# Tuning a minibinder against a WGR domain-containing protein

The starting design is an 80-residue helical minibinder that lies against a mostly helical patch of its target, a WGR domain-containing protein.

Target sequence: MRIISQDGMIDVPYEMIALHECDGKIRMNMAGDTGKGTVLAEYSTEAKARKAMEMLHEAYICFSAYKQMSKEQKKILVEVALENERKAIFGLFQFPADDEVEV

Starting binder: NLRPPTPSMLISHLKFLMDVYKEYGDDPAKIKEETLKFAKEQGVTVDESLPVIRELIKRVSGFPKVQAQFKEILKIVGGN

Predicted complex (target, then binder):
Amino acid sequence: MRIISQDGMIDVPYEMIALHECDGKIRMNMAGDTGKGTVLAEYSTEAKARKAMEMLHEAYICFSAYKQMSKEQKKILVEVALENERKAIFGLFQFPADDEVEV
Amino acid sequence: NLRPPTPSMLISHLKFLMDVYKEYGDDPAKIKEETLKFAKEQGVTVDESLPVIRELIKRVSGFPKVQAQFKEILKIVGGN
Repeated sequence: MRIISQDGMIDVPYEMIALHECDGKIRMNMAGDTGKGTVLAEYSTEAKARKAMEMLHEAYICFSAYKQMSKEQKKILVEVALENERKAIFGLFQFPADDEVEV
Repeated sequence: NLRPPTPSMLISHLKFLMDVYKEYGDDPAKIKEETLKFAKEQGVTVDESLPVIRELIKRVSGFPKVQAQFKEILKIVGGN
């Protein structure tokens, strides 16, 4: 699954990064990187940052379940899914803007 | 007052219902057992899964064979 930063300028594979939240900032580190990490998103409150992390985990669960589906199951899902449900199965998640997160 | 299930709930339940019917379609006791195990893995009760199953039944009306399978599962796990 690809993670897109809040400003759209960074694109990273979810499976290859460690994510962490501190003081409303969501940062990533690549394997072996012990630095502070790269900011992927920044939120006005820690509660919003934690909600954004939950939204990311939800998207990953959707993508993981979709990948395990049979061809027939995928066909049915595409036909019956709402637009927001379809975004999750494409394997792209962009961190939402601060005003798009409600706690 | 029905709330729509989350995308992850819909996707996971769709996959589960098709899998359990394919594997155990002739075995209501096994369907009950597997549904309880699936609900536990999802962090919900079987009763909390029922609205998700009902929503999926509504959505798959264009697939009559699949809809019939899901209705049969609902009867088995939501009955009594």

Helix 1 supplies most of the interface. Binder P7 rests against target E85, and binder S8 hydrogen-bonds to target E58. Binder I11, L14, K15 and M18 cover a surface that includes target C62, M69, I76 and L77, while binder D19 hydrogen-bonds to target Q73. From helix 3, binder R59 forms a salt bridge with target E85, and binder F63 and V66 both meet target I76.

The structures, and every verdict on whether a change strengthens, weakens or maintains binding, are computed rather than measured. Each trial changes the best binder so far, called the baseline.

## Trial 1: K15H, V60Y and F63E

With K15H, V60Y and F63E, the design scores far below the baseline. No reliable complex emerges, so the cause is uncertain. F63E puts a carboxylate where a ring lay against target I76 and acidic E79, a plausible mismatch, but the other changes could contribute too.

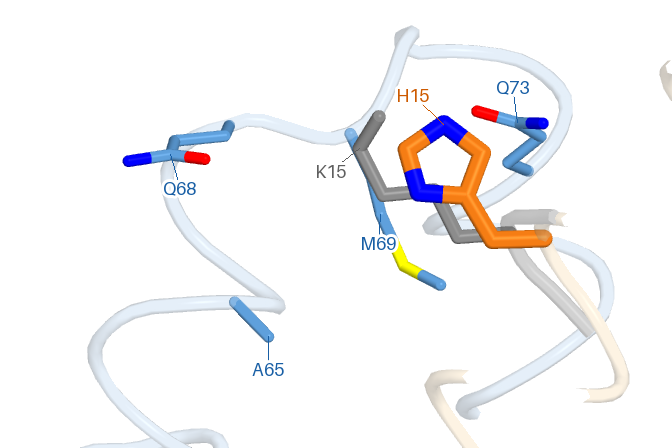
Binder K15H with target A65, Q68, M69 and Q73; in close-ups the old side chain is gray, the new one orange and target residues blue. These views use one predicted model apiece and draw its polar contacts as dashes; a bond that most other predictions lack is treated as absent in the text.

## Trial 2: I11F

I11F improves predicted binding and is carried forward. This helix 1 position keeps target C62, M69 and L77, gives up A65, and now reaches E85 and I89. The larger ring probably fills the mostly hydrophobic site better, even though binder L14 loses touch with target M69.

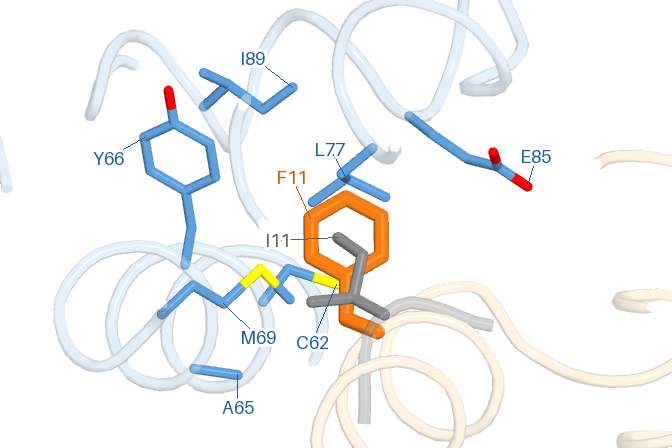
Binder I11F among target C62, A65, M69, L77, E85 and I89.

## Trial 3: R59E

R59E is inferior by the score and is dropped. The arginine hydrogen-bonds to the backbone of target V80, lies along V80 and L82, and pairs with E85. Glutamate retains only the nonpolar contact with V80, and its charge may also repel E85.

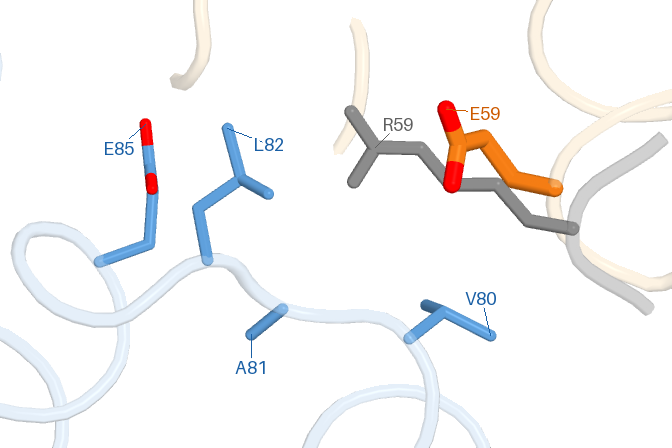
Binder R59E beside target V80, A81, L82 and E85.

## Trial 4: F11N

F11N sharply reduces predicted binding, so F11 stays. Asparagine hydrogen-bonds to the backbone of target C62 and still meets M69 and L77, but no longer reaches E85 or I89. Binder T6 also gains a hydrogen bond to target E58. These polar gains apparently cannot replace a buried ring.

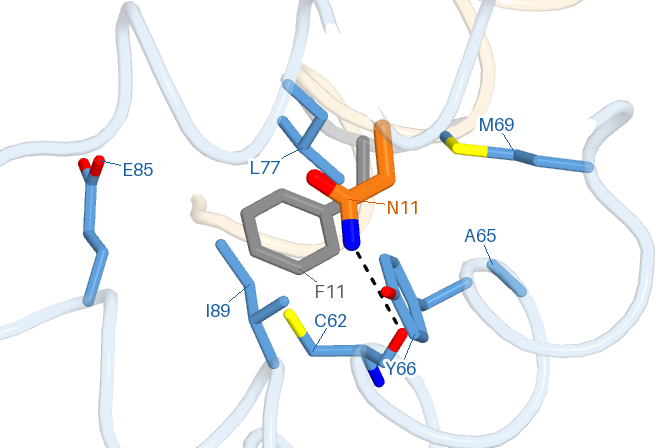
Binder F11N with target C62, M69, L77, E85 and I89.

## Trial 5: P7S, E55A and F63H

Together, P7S, E55A and F63H score above the baseline, and all are kept. Binder S7 stays against target E85 and adds a hydrogen bond to it. In the loop after helix 3, H63 holds on to target I76 and hydrogen-bonds to E79. Binder position 55 has no lasting contact before or after.

Giving the target's carboxylates hydrogen-bond donors is a reasonable explanation, but no single change can take the credit.

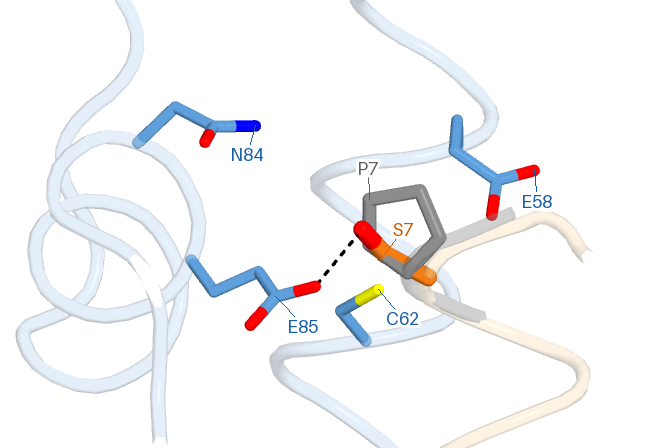
Binder P7S near target E58, C62, N84 and E85.

## Trial 6: A29E

A29E leaves predicted binding essentially unchanged and is not kept. Neither side chain at this helix 2 position engages the target. Binder H63 settles against target E79 in the model, without evident benefit.

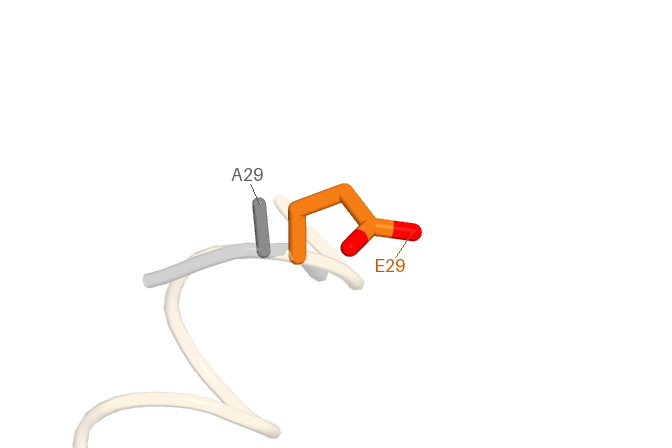
Binder A29E, with no target residue near enough to draw.

## Trial 7: F11I, K15R and D19E

The combination of F11I, K15R and D19E scores below the baseline and is discarded. Binder R15 and E19 preserve their predecessors' contacts, whereas I11 keeps target C62 and L77 but loses E85 and I89. Elsewhere, binder L14 gains target I76, and binder R59 no longer rests against target V80. Given trial 2, losing the ring is the likeliest cause, though it is not isolated here.

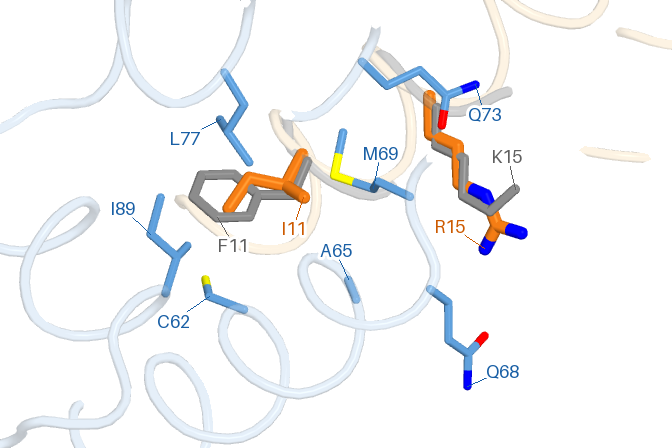
Binder F11I and K15R with target C62, Q68, M69, L77 and I89.

## Trial 8: L14D, K15N and D19N

L14D, K15N and D19N make the design far inferior by the score, and the baseline stands. The binder can no longer be placed with confidence. Previously, these helix 1 residues met target L77, Q68 and M69, and Q73, respectively. An aspartate beside target L77 looks costly, but its effect cannot be separated from the others.

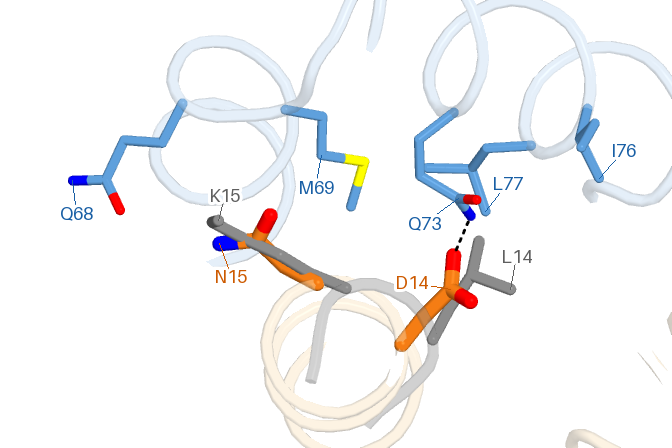
Binder K15N and L14D with target Q68, M69, Q73, I76 and L77.

## Trial 9: L14F

L14F scores about level with the baseline, so leucine stays. The ring extends the contact from target L77 to M69, Q73 and I76. Meanwhile binder M18 loses target E72, and binder V66 loses target I76, so gains and losses may cancel.

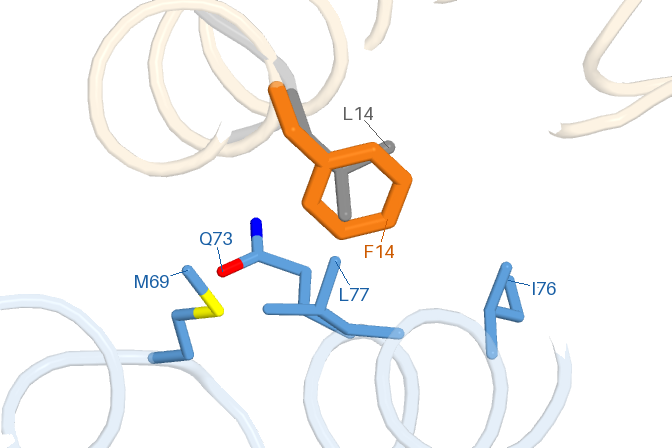
Binder L14F facing target M69, Q73, I76 and L77.

## Trial 10: F11N

On the present baseline, F11N greatly reduces predicted binding and is rejected. This time there is no trustworthy bound arrangement to inspect. The result fits trial 4: a small amide seems a poor substitute for a ring spanning target C62, L77, E85 and I89.

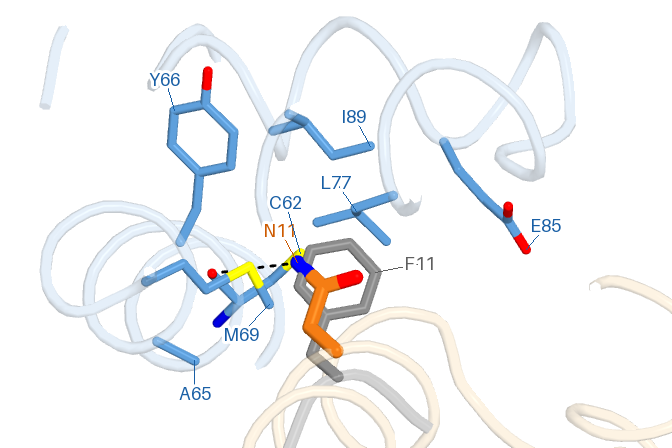
Binder F11N amid target C62, A65, Y66, M69, L77, E85 and I89.

## Trial 11: K65R

K65R makes no appreciable difference to the score and is left out. The helix 4 lysine has no persistent target partner, and arginine only grazes target E72.

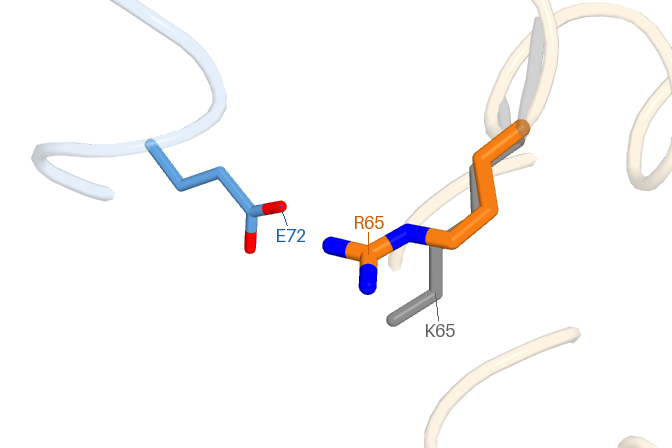
Binder K65R with target E72.

## Trial 12: D26G

Predicted binding is about the same with D26G, which is not adopted. This loop position makes no regular target contact as either residue. Binder V66 loses target I76, suggesting that this contact matters little.

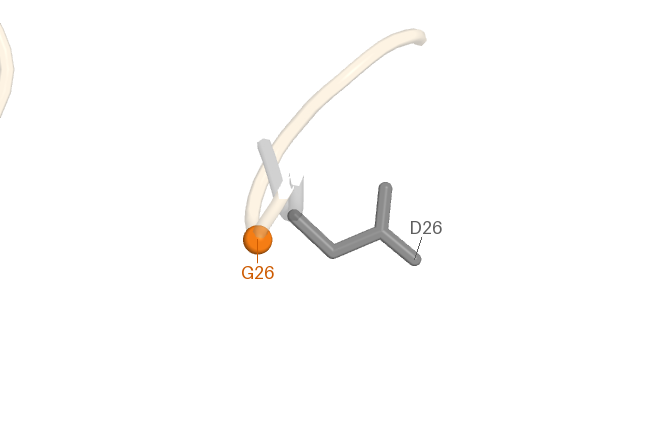
Binder D26G, with no target residue within drawing range.

## Trial 13: S12I

S12I is superior by the score and joins the baseline. Serine has no stable contact from this spot on helix 1, while isoleucine just brushes target I61 and A65. A little extra hydrophobic cover may help, but such light contacts do not fully explain the gain.

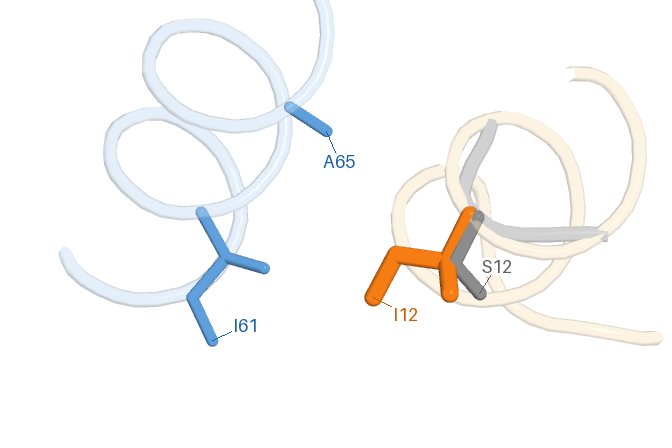
Binder S12I next to target I61 and A65.

## Trial 14: L14F, P28D and K65R

Combining L14F, P28D and K65R leaves the score roughly where it was, and none is retained. Binder L14 now touches only target M69, and the ring adds Q73, I76 and L77. Binder R65 forms a salt bridge with target E72, while position 28 stays out of contact. Binder M18 and V66 both lose target I76, possibly offsetting the additions.

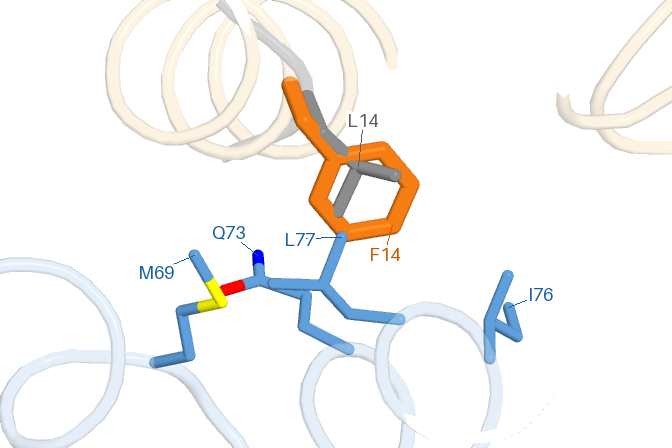
Binder L14F alongside target M69, Q73, I76 and L77.

## Trial 15: L14F

L14F alone is comparable to the baseline by the score and is set aside. The ring again meets target M69, Q73, I76 and L77. Binder M18 and V66 come away from target I76, and binder R59 loses its nonpolar contact with target V80. The extra bulk seems merely to redistribute packing.

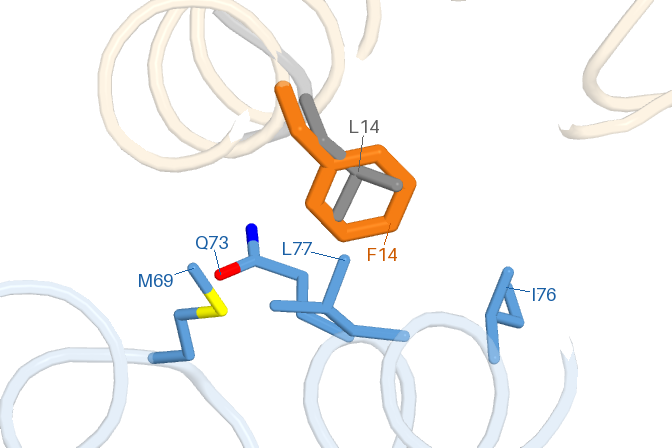
Binder L14F with target M69, Q73, I76 and L77.

## Trial 16: K65R

With K65R alone, predicted binding is effectively unchanged, so lysine stays. Arginine does make a salt bridge to target E72 that lysine lacks. Ion pairs at an interface edge often yield little because water already solvates both charges, which may apply here.

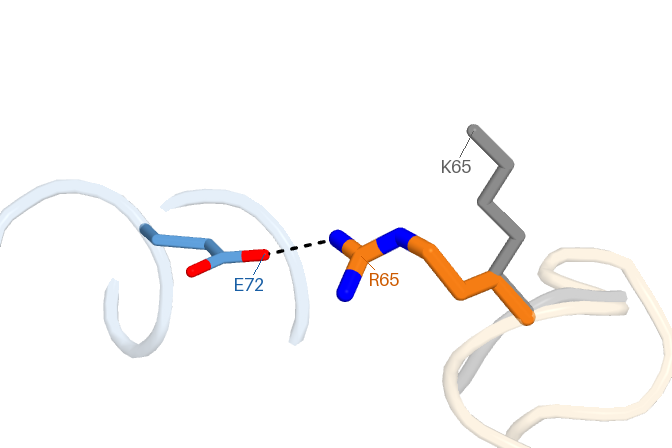
Binder K65R opposite target E72.

## Trial 17: F11T

F11T scores below the baseline and is dropped. Threonine keeps target C62 and L77 but loses M69, E85 and I89. Binder I12 moves against target I61, and binder L14 trades target M69 for I76. As before, a smaller residue appears to leave the site underfilled.

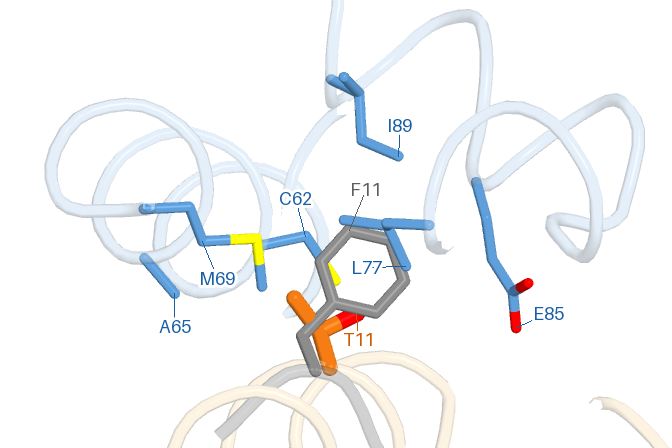
Binder F11T among target C62, A65, M69, L77, E85 and I89.

## Trial 18: L14F, K37E and Q67K

L14F, K37E and Q67K together score on a par with the baseline, which is kept. Binder F14 again spreads from target M69 onto Q73, I76 and L77, while binder M18 and V66 lose target I76. Binder positions 37 and 67, in helices 2 and 4, make no sustained target contact either way.

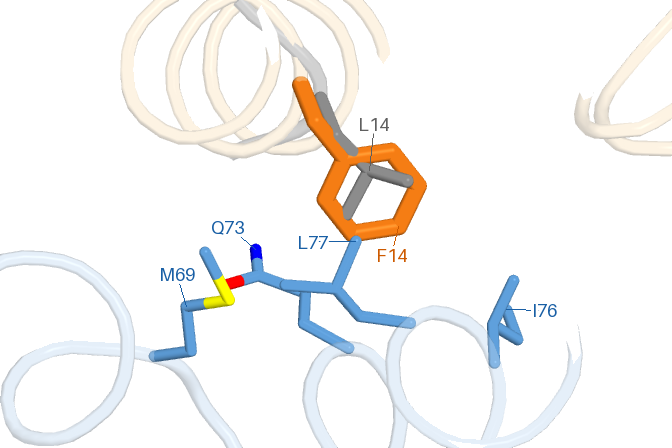
Binder L14F beside target M69, Q73, I76 and L77.

## The resulting design

The best design comes from trial 13 and carries P7S, I11F, S12I, E55A and F63H. It scores far above the start, and its interface is predicted with confidence.

Final binder: NLRPPTSSMLFIHLKFLMDVYKEYGDDPAKIKEETLKFAKEQGVTVDESLPVIRALIKRVSGHPKVQAQFKEILKIVGGN

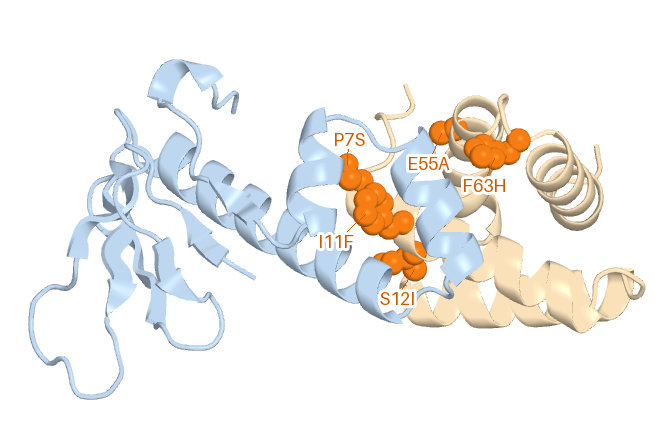
The whole final complex, with the target pale blue, the binder pale orange and side chains that differ from the start as orange spheres.

## What this target wants

The predictions most clearly favor a large hydrophobic side chain at binder position 11, facing target C62, M69, L77, E85 and I89. Phenylalanine scores above isoleucine and threonine, and far above asparagine. Nearby, isoleucine is preferred to serine at binder position 12, while leucine suffices at 14.

Around that core, the predictions favor hydrogen-bond donors and positive charge facing the target's glutamates. Binder R59 pairs with target E85, and reversing its charge reduces predicted binding. Binder S7 and H63 hydrogen-bond to target E85 and E79, though they are supported only as a group with E55A. Binder S8, K15, M18 and D19 also line the modelled interface, but none is tested alone.

Avoid small or polar residues at binder position 11 and an acid at 59. Be wary of acids at 14 and 63, each part of a combination that scores far below its baseline. Extra bulk at 14, a salt bridge from 65, and the changes tried at 26, 28, 29, 37 and 67 bring no clear predicted gain.